User: The site on Mucorales Cu-Zn superoxide dismutase is a stretch of strands and loops where hydrophobic side chains lie among polar and charged ones. How does a helical minibinder of 67 residues match such a mixed surface?

Target: MRFSAIAFAVASATVSLASAQSISAVAYLNSSSVNGLVYFYQENFDSPTRIIANITGLTAGEHGIHIHQFGDLSNGCTSTGSHYNPFNMTHGGPDASERHVGDLGNIVVDNTTGLALLNITSDYVKLKHHTSVIGRAVVVHSDRDDYGLGGSPLSNTTGNAGSRVACGVIGYSSTA

Starting binder: QTEEEDFEEFLNGPGNFPERLANFLKKMLKHVKKRLKKKGKKPSIKLQQQMLDIVDDLEEIAEKLKQ

The two are predicted to dock like this:
């Protein structure tokens, strides 16, 4: 292989690697009674992000789950701030075009097992863009997210999901 | 094996993160089935299907990360 061919191959490889490089992230949610994790996988720069959660200790029913602006746990989950909203939208359900980037909807507890599982894909959540959720926080709430449709004063901001029962900082996951 | 040993294996075991998570979730379902059997119960078909779908997706991601 000649030097000029190596230079072209390196340029192709670096462009190819950047466009094809996947990113994984995780948040561990820990509290006295609620524990779990939320796994994030983005295959390509422009790909939707797969979001997979496994949470135990939640009460029966539906619980709002959101990405909040700050990975700051200095005052428990309160210091994480509001839903991550880099595009200045109103609160919505996970499939609404008008929603916060951090609006992931509800995680549902299976009443027989006590397990809460989530497996969604988001076009708005990114791991690599300037709007990346890396270093921000996942928060699980006490009550159901009404998707902005509840008619409560808080429906258009928090989805009226109530208090914050567990939270964790989103960090890059180990690939090894 | 105990749940604590399963979690230790998740933290420290071989394989990439989604592979280890998939294995941990399979073992978690096994423990849940055992506990419910003692009460004369089974996990719902819906929950079992959700777990298996998650495991399949994690195993697919694990294979992509090995490329």
């Amino acid at each position: 292989m000649r030097f000029s061919a190596i230079a072209f191959a390196v340029a192709s490889a670096t462009v190819s690697l950047a466009s094809a490089q996947s990113i994984s992230a995780v948040a561990y949610l820990n509290s006295s009674s609620v524990n779990g994790l939320v796994y994030f996988y983005q295959e390509n720069f422009d790909s939707p992000t797969r979001i997979i959660a496994n949470i135990t200790g939640l009460t029966a029913g539906e619980h709002g789950i959101h990405i909040h602006q700050f990975g700051d746990l200095s005052n428990g989950c309160t210091s994480t701030g509001s839903h991550y909203n880099p595009f200045n939208m109103t609160h919505g359900g996970p499939d609404a075009s008008e929603r916060h980037v951090g609006d992931l909807g509800n995680i549902v507890v299976d009443n027989t097992t006590g397990l809460a599982l989530l497996n969604i894909t988001s076009d708005y959540v990114k791991l690599k863009h300037h709007t990346s959720v890396i270093g921000r926080a996942v928060v699980v709430h006490s009550d159901r997210d009404d998707y902005g449709l509840g008619g409560s004063p808080l429906s258009n901001t928090t989805g009226n999901a109530g208090s914050r029962v567990a939270c964790g900082v989103i960090g890059y996951s180990s690939t090894a | 094996q105990t749940e604590e040993e399963d979690f230790e294996e998740f933290l420290n075991g071989p394989g990439n993160f989604p592979e280890r998570l998939a294995n941990f979730l399979k073992k978690m379902l096994k423990h849940v089935k055992k506990r419910l059997k003692k009460k004369g119960k089974k996990p719902s078909i819906k929950l079992q299907q959700q777990m298996l779908d998650i495991v399949d997706d994690l195993e697919e991601i694990a294979e992509k990360l090995k490329q």

Expert: Mainly through helices 2 and 3 and the loop between them. Each variant is compared with the parent, meaning the best design so far. All structures and binding effects are computed, and none has been measured.

User: If the binder carried S44Y, would its predicted binding get stronger?

Expert: No, it would stay about the same. Loop residue Ser44 hydrogen-bonds to target Asp110, while tyrosine bonds to and rests against target Thr112 instead. The trade seems even, and the parent stays.

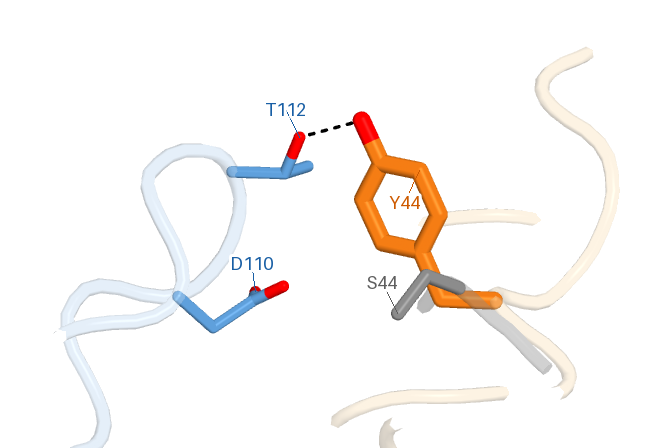
S44Y with target Asp110 and Thr112, the old side chain gray, the new one orange and target residues blue. Only one of the repeated predictions is pictured each time, with dashes for its possible hydrogen bonds; a bond that most other predictions lack is treated as absent in the text.

User: Does L58M reduce binding?

Expert: No, predicted binding holds. From helix 3, both residues contact target Tyr39 and Ile52, so similar hydrophobic bulk appears sufficient. Leu58 stays.

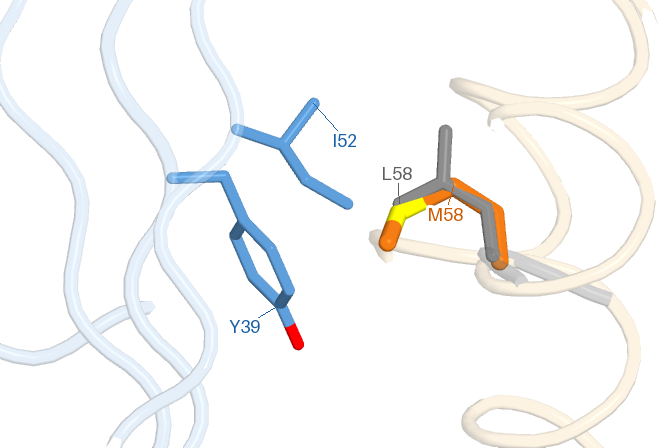
L58M with target Tyr39 and Ile52.

User: Does K64L sacrifice binding strength?

Expert: Yes, a large loss is predicted. Lys64 in helix 3 forms a salt bridge with target Glu43. Leucine touches target Tyr41 instead, apparently a poor substitute for the charge pair.

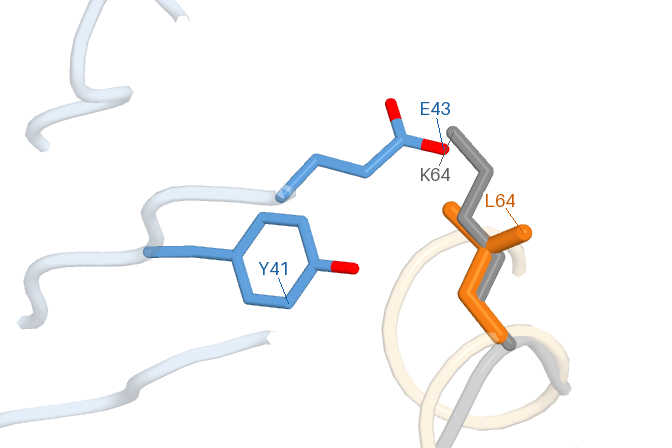
K64L with target Tyr41 and Glu43.

User: Does L47F do anything to binding at all?

Expert: Not really, it's predicted to be neutral. On helix 3, the ring meets target Asp110, Thr113, Leu115 and Leu117, just as leucine does, and is not kept.

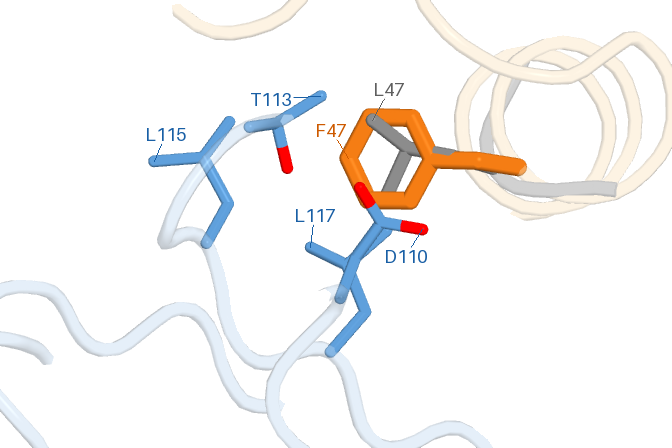
L47F with target Asp110, Thr113, Leu115 and Leu117.

User: With K64I, would binding get stronger?

Expert: No, it is expected to weaken sharply. The variant cannot be placed reliably, but isoleucine, like leucine, lacks the charge to pair with target Glu43, a likely cause of both losses.

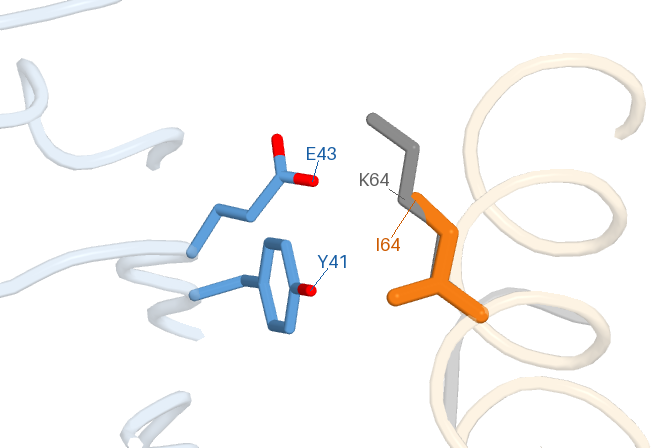
K64I with target Tyr41 and Glu43.

User: Does M51I reduce binding?

Expert: No, modelled binding holds. Either side chain reaches target Leu117 from helix 3, suggesting that this hydrophobic contact tolerates a different shape. Met51 stays.

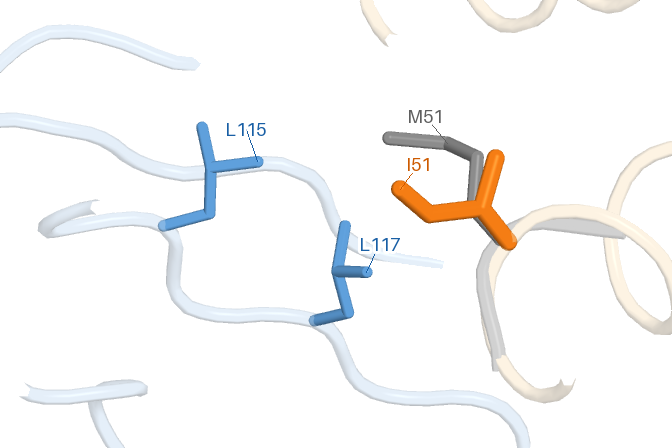
M51I with target Leu115 and Leu117.

User: Does L47I sacrifice strength?

Expert: No, predicted strength improves, and this becomes the parent. Isoleucine keeps target Asp110, Leu115 and Leu117 but releases Thr113. Binder Ser44 now rests against target Thr112 and gains a backbone hydrogen bond there, while binder Leu36 loses that contact. Branching near the backbone, which leucine and phenylalanine lack, may help the neighboring loop settle.

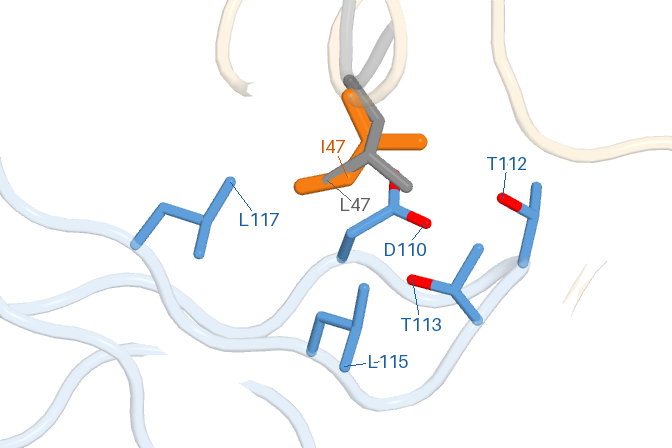
L47I with target Asp110, Thr112, Thr113, Leu115 and Leu117.

User: Does L21V affect binding at all?

Expert: Yes, it greatly weakens predicted binding. Leu21 in helix 2 spans target Leu37 and Tyr39. Valine touches only Leu37, probably being too short to reach the ring.

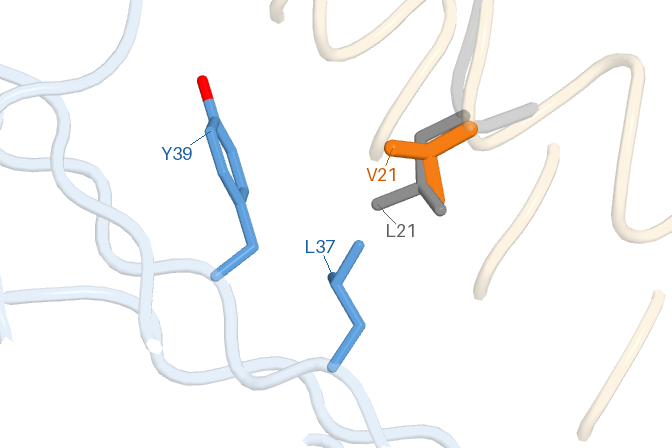
L21V with target Leu37 and Tyr39.

User: If the binder carried F17Y, would it bind more strongly?

Expert: No, computed binding would stay about level. The helix 2 ring still covers target Val26 and Tyr39 and adds Ser173, while binder Leu21 loses target Leu37. These changes may cancel, and Phe17 stays.

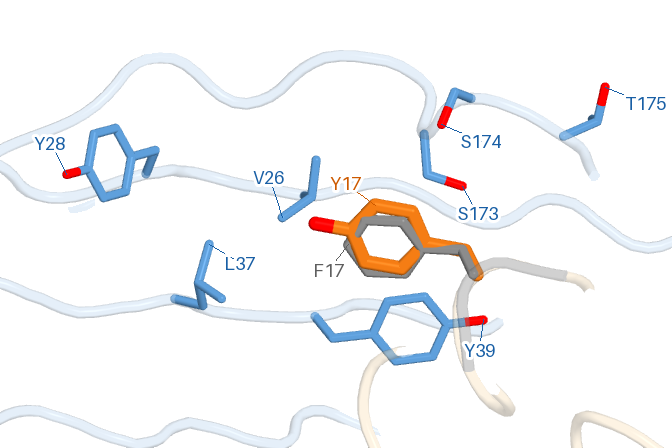
F17Y with target Val26, Leu37, Tyr39 and Ser173.

User: Does I47E reduce binding?

Expert: Yes, the predicted reduction is large, with no dependable bound arrangement. Glutamate would put a negative charge where isoleucine meets target Asp110, Leu115 and Leu117, plausibly causing repulsion and costly loss of hydration.

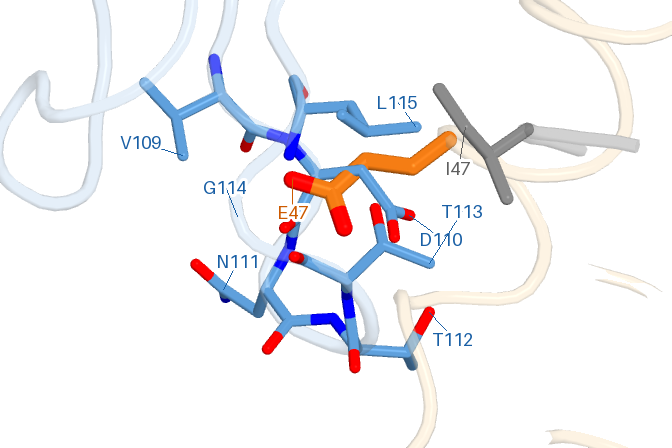
I47E laid onto the parent's pose, with target Asp110, Thr113 and Leu115.

User: Does P18N cost binding strength?

Expert: Yes, much of the predicted strength goes. Pro18 in helix 2 lies against target Tyr39. Asparagine may forfeit both that nonpolar contact and proline's rigidity, though the variant's placement is too uncertain to tell.

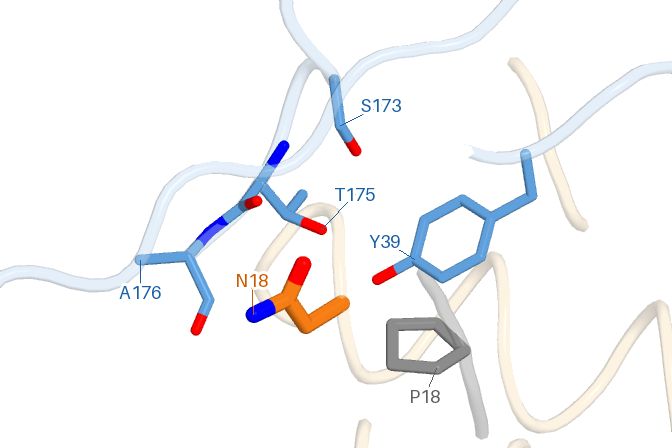
P18N laid onto the parent's pose, with target Tyr39 and Ser173.

User: Does Q50Y do anything to binding?

Expert: Yes, it weakens modelled binding. Gln50 in helix 3 only grazes target Leu117, whereas tyrosine contacts Leu117 and Asn119 and hydrogen-bonds to the latter's backbone. Binder Val32 and Leu36 gain contacts too, but Ser44 loses its bonds to target Asp110 and Thr112, which may outweigh the gains.

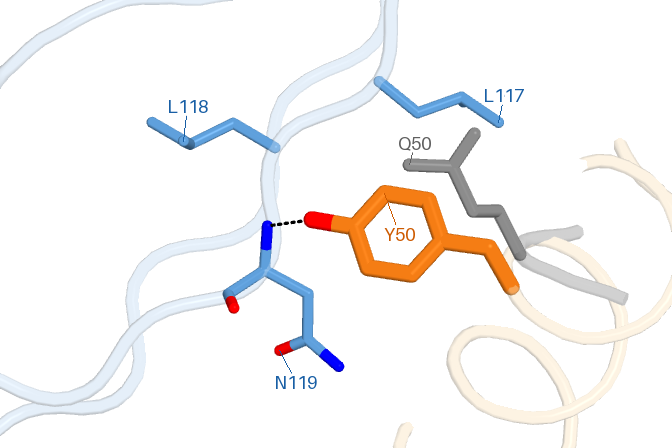
Q50Y with target Leu117, Leu118 and Asn119.

User: Would R20F make binding stronger?

Expert: No, it is predicted to weaken severely, leaving no trustworthy pose. Arg20 in helix 2 merely brushes target Ser174 and Thr175, so its contacts do not explain the loss.

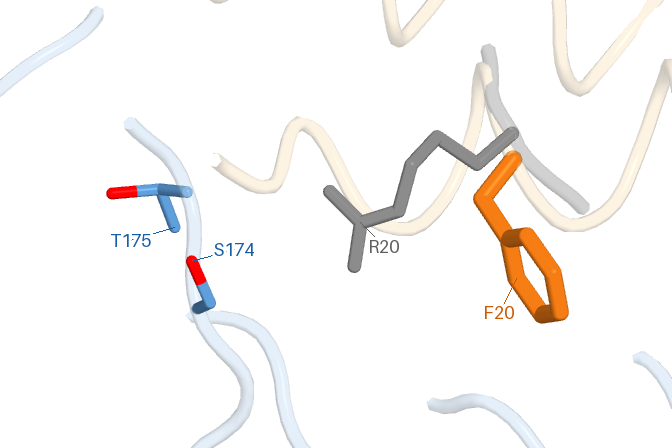
R20F with target Ser174 and Thr175.

User: Does F17T reduce binding?

Expert: Yes, computed binding falls steeply, and the binder's position becomes uncertain. Phenylalanine and tyrosine both cover target Val26 and Tyr39, which the small, polar threonine probably cannot do.

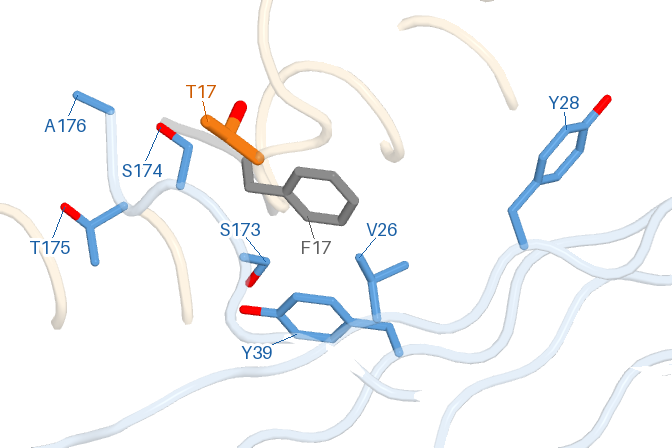
F17T with target Val26, Tyr28 and Tyr39.

User: Does M28Q sacrifice strength?

Expert: No, predicted strength improves, making this the parent. Met28 in helix 2 leans on target Asn54 and Leu115. Glutamine gives up that packing for a hydrogen bond to Asn54, suggesting that the target's amide prefers a polar partner.

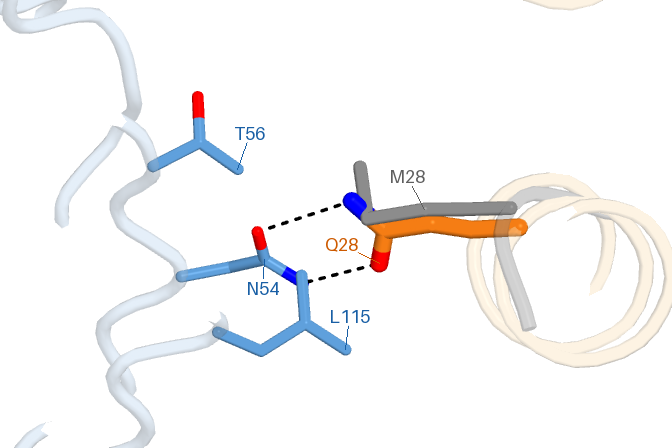
M28Q with target Asn54, Thr56 and Leu115.

User: Does I54F change binding at all?

Expert: Yes, it is expected to weaken it greatly. Binder Ile54 in helix 3 sits against target Ile52, Leu117 and Asn119. Phenylalanine keeps these and adds Leu118, but binder Leu21 loses target Tyr39. The larger ring may prop the interface apart.

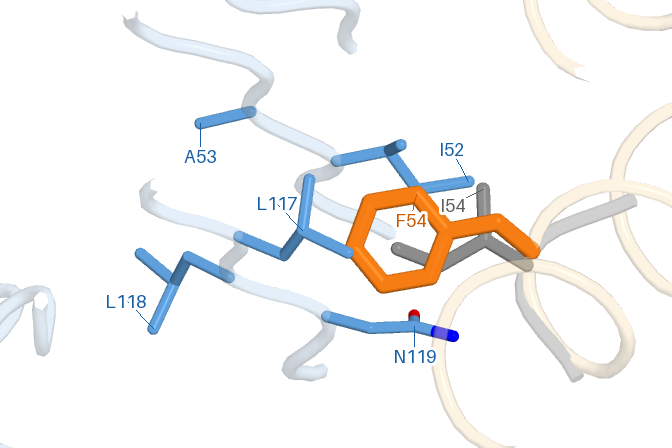
I54F with target Ile52, Leu117, Leu118 and Asn119.

User: If the binder carried P43K, would binding get stronger?

Expert: No, it would weaken in the prediction. Loop residue Pro43 touches target Thr113, while lysine finds no lasting partner. Despite gains elsewhere, binder Leu21, Leu25 and Ser44 lose target Tyr39, Asn54 and Asp110, respectively. A looser loop may let the binder shift.

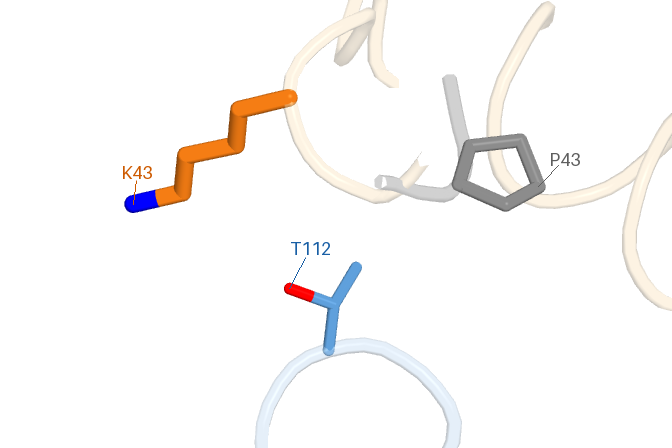
P43K with target Thr112, the parent laid onto the variant's pose.

User: Does R20V reduce binding?

Expert: Yes, it reduces predicted binding. Arg20 just skims target Ser174 and Ala176, and valine makes no consistent contact. Other binder residues gain contacts with target Tyr28 and Leu115, so the loss is unexplained. Since phenylalanine also fares poorly, this position may favor charge or polarity.

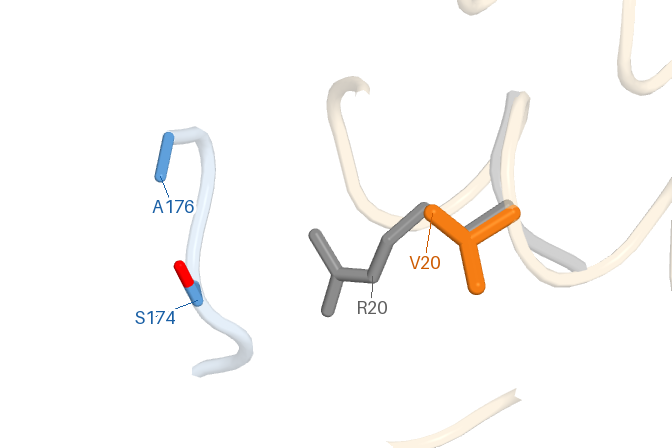
R20V with target Ser174 and Ala176.

User: Which design ranks best overall?

Expert: The one carrying M28Q/L47I. Its predicted binding is far better than the starting binder's, and its interface is modelled with confidence.

Final binder: QTEEEDFEEFLNGPGNFPERLANFLKKQLKHVKKRLKKKGKKPSIKIQQQMLDIVDDLEEIAEKLKQ

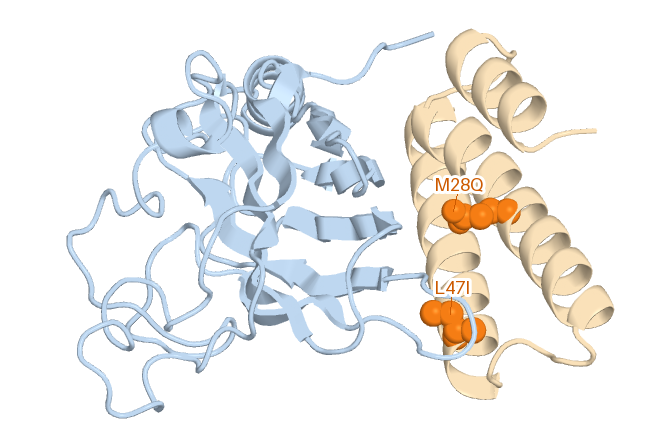
The final complex, with the target pale blue, the binder pale orange and the M28Q/L47I side chains as orange spheres.

User: What does this target want from a binder?

Expert: The predictions favor a closely fitted hydrophobic center. On the binder, an aromatic ring at 17, Pro18 and Leu21 cover target Val26, Leu37 and Tyr39. Binder Ile47 and Ile54, with medium hydrophobic residues at 51 and 58, cover target Ile52, Leu115 and Leu117.

Around that center they favor polar partners: binder Gln28 for target Asn54, and binder Lys64 for target Glu43. Binder Asp57 also pairs with target Arg50, though no variant tests it. The binder's Pro43 and Arg20 are worth keeping.

They disfavor negative charge at binder position 47, smaller residues at 17 or 21, aromatic bulk at 50 or 54, and hydrophobic replacements at 20 or 64. Added contacts alone do not ensure better predicted binding, especially when existing ones are lost.